Biochemist: How does a small helical binder grip a surface that mixes exposed hydrophobic side chains with acidic loops? It has to cover the greasy parts without stranding a charge.

Structural biologist: That is the problem on this DUF7079 domain-containing protein from Xanthomonadales. Every structure and change in binding here is computed, with nothing measured at the bench.

Biochemist: The target sequence is: MRPPSEDIDDRAPVWDWMQQVWMDTDPAILLPAIARACAESKYTLDELEAIFWNEVRPAVSFNLGLSPVPEWAGFDIAWLKARVLRTSRFGKPLPRRWLHPYASGWWTTLRAAIVRCRDACDAR

The starting minibinder is: GKTPLERQREFAKRSFEDVVRLINAGRADAASVLRSLDEVLAYFRAGPEPPSDRLLNAFYRNFRLALRLVA

Here is the predicted structure of the unmutated complex.
């Protein structure tokens, strides 16, 4: 997988949808749309896992953890691109999931939904 | 209780969530999304304080998202 700074046009839609996991809106209602955007991307499940854990999570997890009035609709895409590039852990090991129960729970759910989207597409 | 801004935010958030639930159930179209958007704008207009720029930006971003889902 290419570094995020060299892959922005293909990566940015995935960042934009994945950030919804950390917005003050129930992620369950957007999960089908998030999964579809991920499934339609060029990335493998392993690459999507790395993007989720090491690119999006470091950029926006503060929103639910630290803000007294969290963003609920998502950060502006121009801001998000710059933020992800600044906080990226590209090329590093995935964090230990027991340290991040919120992200772990949502990644498990999202991964399953991505697989279902891709399986449905293959069955046509 | 809640401040006017908090009430505006909660109303906009609930309205977005409700229309997305209808989209997911196959029970909403672009007209439904636009009606929900108009209801939120009417709520802002009727209240004691105008919405902040941050709230308006978030509100419009989410309703553009909802319109993309029904496209």
């Amino acid at each position: 997988m290419r570094p995020p700074s060299e892959d922005i046009d293909d990566r940015a839609p995935v960042w934009d949808w994945m950030q919804q996991v950390w917005m003050d809106t129930d992620p369950a209602i957007l999960l089908p749309a998030i999964a579809r955007a991920c499934a339609e991307s060029k990335y493998t499940l392993d690459e999507l896992e790395a993007i989720f854990w090491n690119e999006v999570r470091p950029a926006v997890s503060f929103n639910l953890g630290l803000s007294p009035v969290p963003e609920w609709a998502g950060f502006d895409i121009a801001w998000l691109k710059a933020r992800v590039l600044r906080t990226s852990r590209f090329g590093k090991p995935l964090p230990r999931r027991w340290l991040h129960p919120y992200a772990s729970g949502w990644w498990t759910t999202l991964r399953a939904a991505i697989v279902r989207c891709r399986d449905a597409c293959d069955a046509r | 209780g809640k401040t006017p801004l908090e009430r505006q935010r909660e109303f906009a958030k609930r309205s977005f969530e409700d229309v997305v639930r209808l989209i997911n159930a196959g029970r909403a179209d672009a007209a439904s999304v636009l009606r929900s958007l108009d209801e939120v704008l009417a709520y802002f207009r009727a209240g004691p304080e105008p919405p902040s720029d941050r709230l308006l930006n978030a509100f419009y971003r989410n309703f553009r998202l909802a319109l993309r889902l029904v496209a």

What faces what?

Structural biologist: Binder helix 1 meets the target's Asp24 to Asp26 loop and the helical Ile29 and Leu30. Helix 3 meets the target's Asp16, Trp17 and the loop from Val69 to Gly74. Both touch that loop's Trp72.

Biochemist: What does p.Phe59Val do in binder helix 3?

Structural biologist: Predicted binding is essentially unchanged, so the starting design remains the parent, the one we build on. Phenylalanine only grazes the target's Trp72, and valine packs against it to no evident benefit.

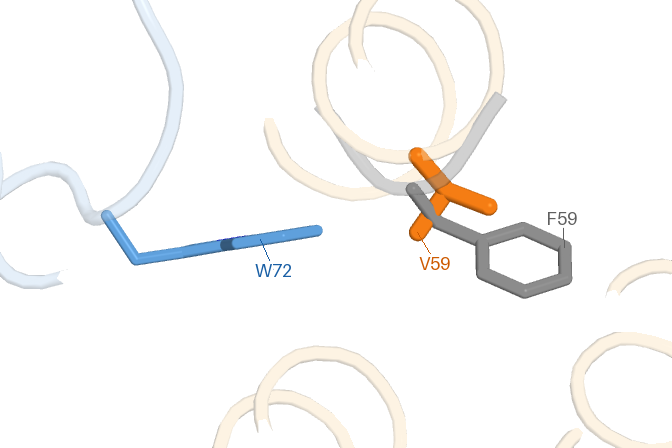
The p.Phe59Val site beside Trp72, with the old side chain gray, the new one orange and target residues blue. Only one of the repeated predictions is pictured each time, with dashes for its possible hydrogen bonds; the description keeps to bonds found in a majority of the models.

Biochemist: And p.Arg61Ser, in the same helix?

Structural biologist: The prediction is level again, and the parent stays. Serine gives up arginine's salt bridge to target Asp16, its hydrogen bond to the Ala73 backbone and its packing on Gly74. The contacts don't explain why that costs so little.

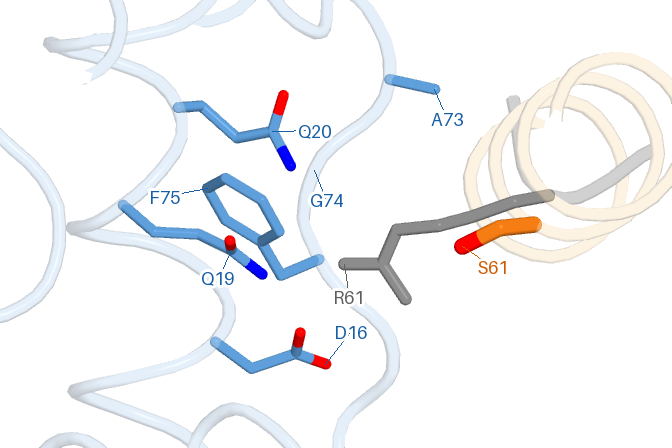
The p.Arg61Ser site with target Asp16, Ala73 and Gly74.

Biochemist: What about p.Leu55Met, p.Asn62Gln and p.Arg64Gly together, all in helix 3?

Structural biologist: That design comes out ahead in the prediction and becomes the parent. Methionine packs on target Trp72 as leucine does. Asn62 rests on Trp72 and Ala73, whereas the longer glutamine hydrogen-bonds to Trp72. Position 64 has no lasting contact either way. No single mutation can take the credit.

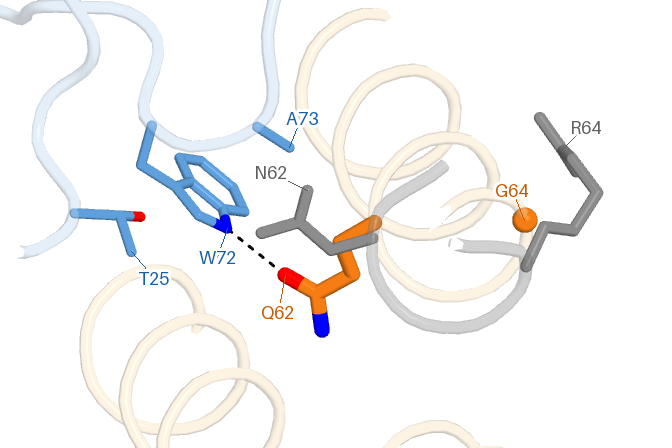
The p.Asn62Gln and p.Arg64Gly sites with target Thr25, Trp72 and Ala73.

Biochemist: Does p.Leu65Ile, further along that helix, matter?

Structural biologist: The modelled interaction gets stronger, making this the new parent. Both isomers pack on target Trp17. Elsewhere, binder Phe16 gains packing on Ile29, Glu17 regains a hydrogen bond to the Asp26 backbone and Arg54 reaches Trp72, although Val20 leaves Leu30 and Arg68 loses a salt bridge to Asp16. Isoleucine's different branching may seat the binder a little differently.

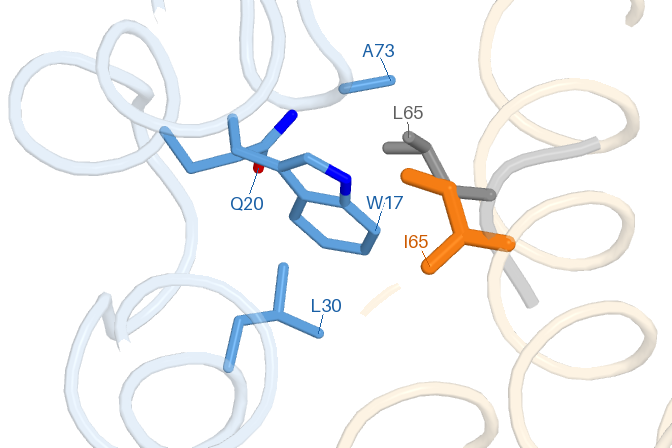
The p.Leu65Ile site with target Trp17, Gln20, Leu30 and Ala73.

Biochemist: How does p.Arg54Tyr fare, early in helix 3?

Structural biologist: It is a poorer predicted binder. Arginine forms a salt bridge with target Glu71 and hydrogen-bonds to the Val69 backbone. Tyrosine hydrogen-bonds to Glu71 and packs on it and Trp72, but a neutral ring probably suits this acidic spot less well.

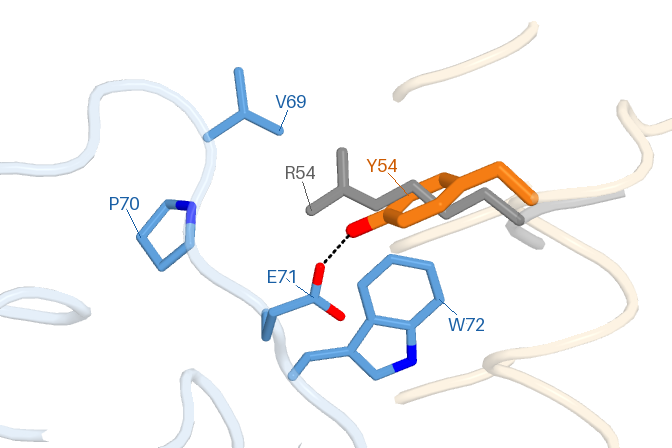
The p.Arg54Tyr site with target Val69, Glu71 and Trp72.

Biochemist: Suppose we combine p.Arg9Glu in helix 1 with p.Ala58Val and p.Gln62Leu in helix 3.

Structural biologist: Computed binding drops steeply, and no reliable arrangement emerges. In the parent, Arg9 pairs with target Asp24, bonds to the Pro70 backbone and lies against Trp72. Glutamate there could repel Asp24. Valine also adds bulk beside Trp72, and leucine cannot make Gln62's hydrogen bonds to Thr25 and the Trp72 backbone, so the blame can't be assigned.

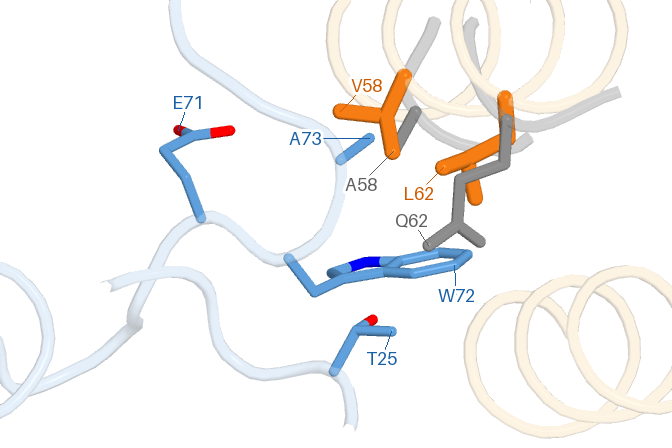
The p.Gln62Leu and p.Ala58Val sites with target Thr25, Glu71, Trp72 and Ala73.

Biochemist: And p.Phe16Asp alone, in helix 1?

Structural biologist: It falls far behind in the prediction, with no trustworthy placement on the target. Phenylalanine covers the target's Thr25, Ile29 and Leu30. A short carboxylate presumably cannot replace that packing and is costly to bury.

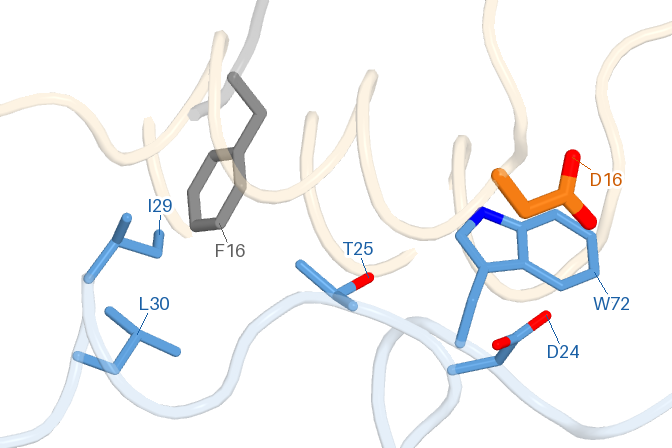
The p.Phe16Asp variant laid onto the parent's pose, with target Thr25, Ile29 and Leu30.

Biochemist: What happens next door with p.Glu17Gln?

Structural biologist: Computed binding goes down. Glutamate packs on target Thr25 and Ile29 and hydrogen-bonds to the Asp26 backbone. Glutamine keeps Ile29 but bonds to Thr25 instead, and binder Phe16 slips off Thr25. The carboxylate may be the better acceptor for that backbone NH.

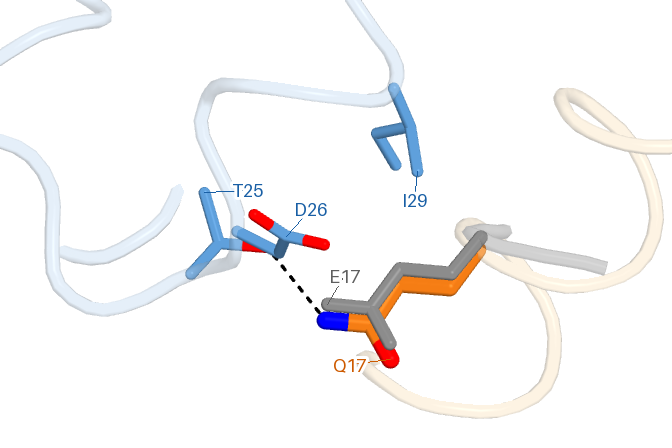
The p.Glu17Gln site with target Thr25, Asp26 and Ile29.

Biochemist: Then p.Glu17Lys, with p.Arg54Leu and p.Arg68Met in helix 3?

Structural biologist: The modelled interaction is much weaker, and the binder's position becomes uncertain. Lysine cannot accept the bond from the target's Asp26 backbone, and leucine cannot pair with Glu71. Binder Arg68 only brushes Trp17 in the parent, so I suspect the other mutations, without being able to separate them.

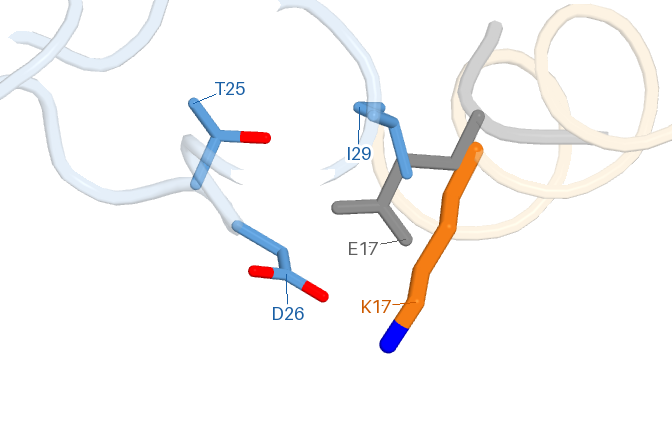
The p.Glu17Lys site with target Thr25, Asp26 and Ile29.

Biochemist: What if the charge stays, with p.Glu17Asp?

Structural biologist: That is a far poorer predicted binder. Aspartate touches target Ile29 but loses Thr25 and the Asp26 backbone, and binder Phe16 loses Thr25 and Ile29. Being a methylene shorter seems to matter, so charge alone is not enough.

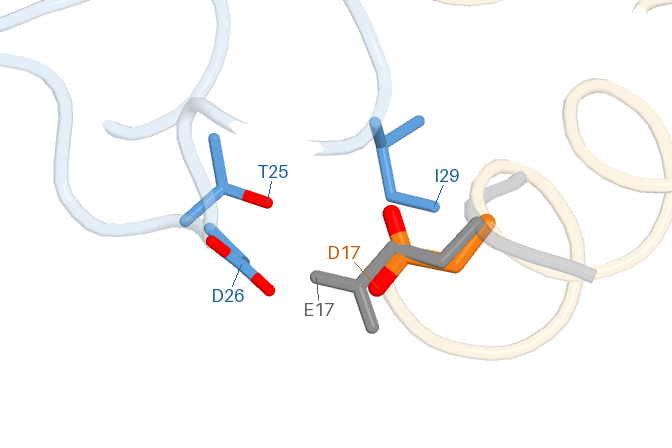
The p.Glu17Asp site with target Thr25, Asp26 and Ile29.

Biochemist: And p.Arg21Leu, one helical turn on?

Structural biologist: It comes out behind in the prediction. Both side chains pack on target Ile29, and binder Arg54 loses touch with Trp72. Arginine's charge may help near Asp26, but the parent shows no such salt bridge, so that is a guess.

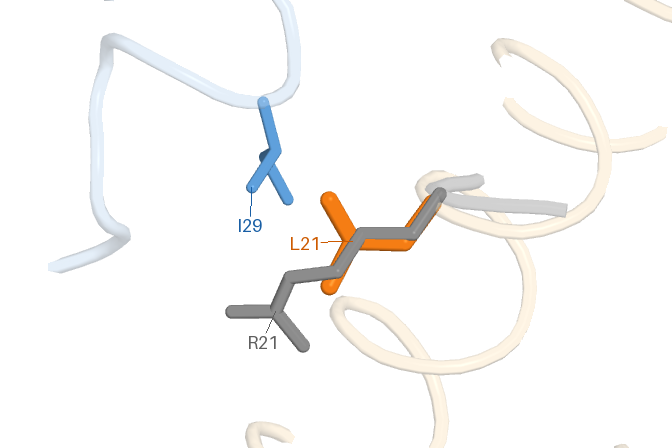
The p.Arg21Leu site with target Ile29.

Biochemist: Consider p.Lys2Leu in the opening loop, p.Ala30Pro in helix 2 and p.Gln62Arg.

Structural biologist: The modelled interaction weakens. Binder positions 2 and 30 make no stable target contact before or after. Arg62 keeps glutamine's hydrogen bonds and adds one to target Gln20, so extra bonds guarantee nothing. Arginine might crowd the site, or proline might disturb its helix.

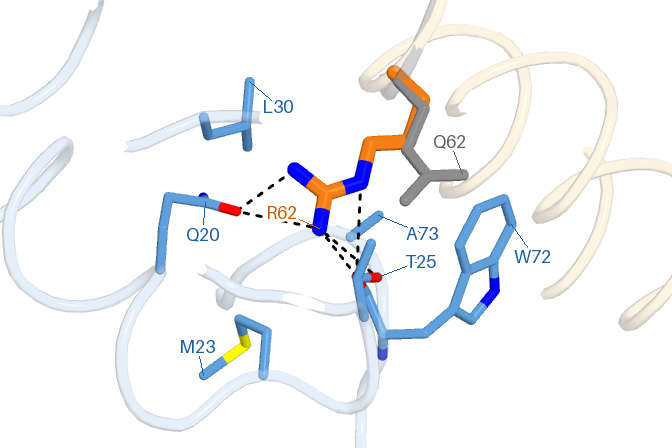
The p.Gln62Arg site with target Gln20, Thr25, Trp72 and Ala73.

Biochemist: Back at binder position 61, what about p.Arg61Val?

Structural biologist: Computed binding goes down sharply. Valine keeps packing on target Ala73 but loses the bond to its backbone, along with Asp16 and Gly74. Serine is tolerated in the starting design, so the lost salt bridge is an incomplete explanation. Valine's branched shape may fit badly, or this parent may depend more on arginine.

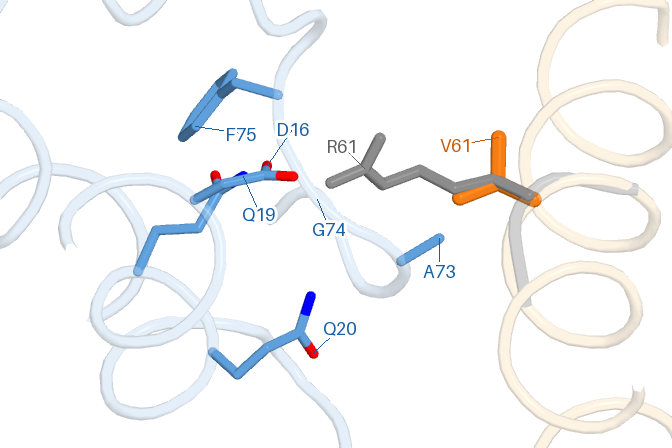
The p.Arg61Val site with target Asp16, Ala73 and Gly74.

Biochemist: How about p.Ala30Pro, p.Met55Leu and p.Gln62Glu?

Structural biologist: The design lands far behind in the prediction. Pro30 stays clear of the target, Leu55 makes only glancing contact with target Trp72, and binder Arg9 and Arg54 lose their packing on it. Glu62 rests on Trp72 and Ala73 without glutamine's hydrogen bonds. An unpaired charge there could be costly, though it isn't tested alone.

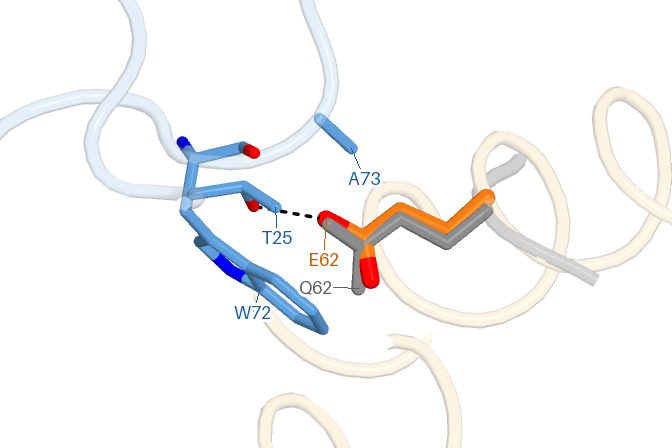
The p.Gln62Glu site with target Thr25, Trp72 and Ala73.

Biochemist: And p.Arg9Lys, p.Ala58Met and p.Arg61Lys together?

Structural biologist: They give a poorer predicted binder. Lys9 keeps target Asp24 and Trp72 but misses the Pro70 backbone. Met58 spreads from Trp72 onto Glu71 and Ala73, and Lys61 pairs with Asp76 instead of Asp16. Either arginine's geometry or alanine's small size could be what is missed.

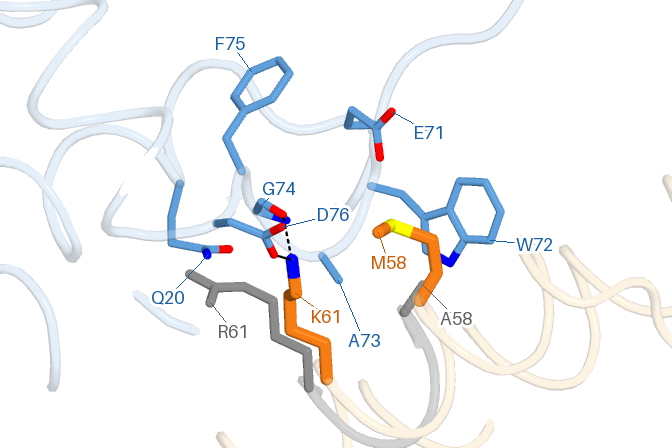
The p.Arg61Lys and p.Ala58Met sites with target Glu71, Trp72, Ala73, Gly74 and Asp76.

Biochemist: What of p.Lys13Arg, p.Phe16Glu and p.Val20Leu, all in helix 1?

Structural biologist: Predicted binding falls a long way, leaving no dependable model of the complex. In the parent, Lys13 engages target Asp24 and Trp72, and Val20 packs on Ile29. Their replacements are conservative, so I suspect the acid replacing Phe16, given what aspartate alone does there.

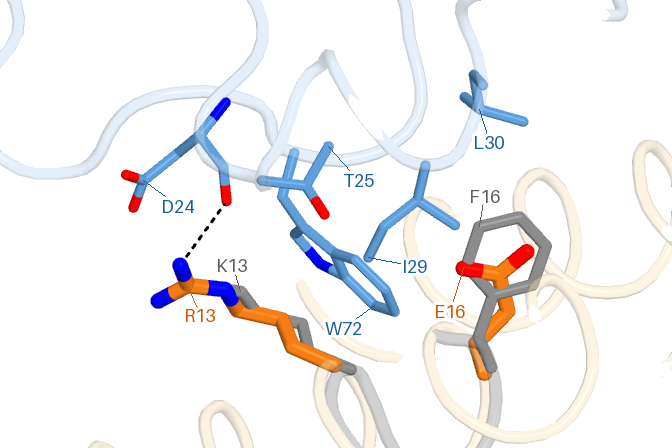
The p.Lys13Arg and p.Phe16Glu sites with target Asp24, Thr25, Ile29, Leu30 and Trp72.

Biochemist: And p.Gln62Ala?

Structural biologist: The modelled interaction gets much stronger, and this becomes the parent. Alanine gives up the hydrogen bonds to target Thr25 and the Trp72 backbone and simply packs on Trp72. Binder Ala12 and Phe16 now reach that tryptophan too, though Arg54 leaves it, and Arg21 forms a salt bridge with Asp26. A small side chain probably lets the helices close around the indole.

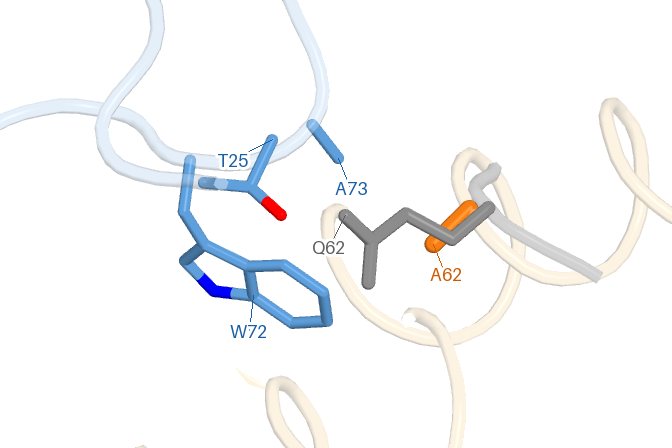
The p.Gln62Ala site with target Thr25, Trp72 and Ala73.

Biochemist: Which design is best overall?

Structural biologist: That one, carrying p.Leu55Met, p.Asn62Ala, p.Arg64Gly and p.Leu65Ile relative to the start. It is a far better predicted binder than the starting design, with a confidently modelled interface.

Its sequence is: GKTPLERQREFAKRSFEDVVRLINAGRADAASVLRSLDEVLAYFRAGPEPPSDRMLNAFYRAFGIALRLVA

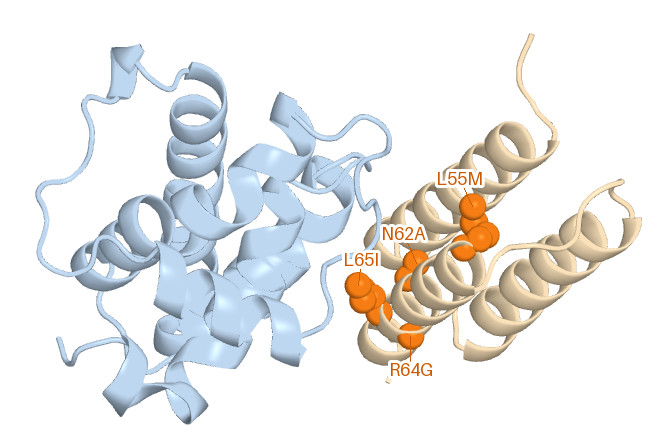
The final complex, with the target pale blue, the binder pale orange and side chains that differ from the start as orange spheres.

Biochemist: So what does this target want?

Structural biologist: The predictions favor a close fit around target Trp72, lined by binder Ala12, Phe16, Ala58 and especially the small Ala62. Hydrophobic Phe16 and Val20 cover the target's Ile29 and Leu30 patch, and Ile65 suits Trp17. Binder position 17 prefers glutamate, with the reach to accept a hydrogen bond from the Asp26 backbone.

Around that core, they favor positive side chains facing the target's acids: Arg9 and Lys13 at Asp24, Arg21 at Asp26, Arg54 at Glu71 and Arg61 at Asp16, although the evidence for Arg61 is mixed and positions 9 and 13 are never changed alone. They argue against an acid at binder position 16, a shorter or neutral residue at 17, leucine at 21, tyrosine at 54, valine at 61 and long side chains at 62, even those that offer more hydrogen bonds.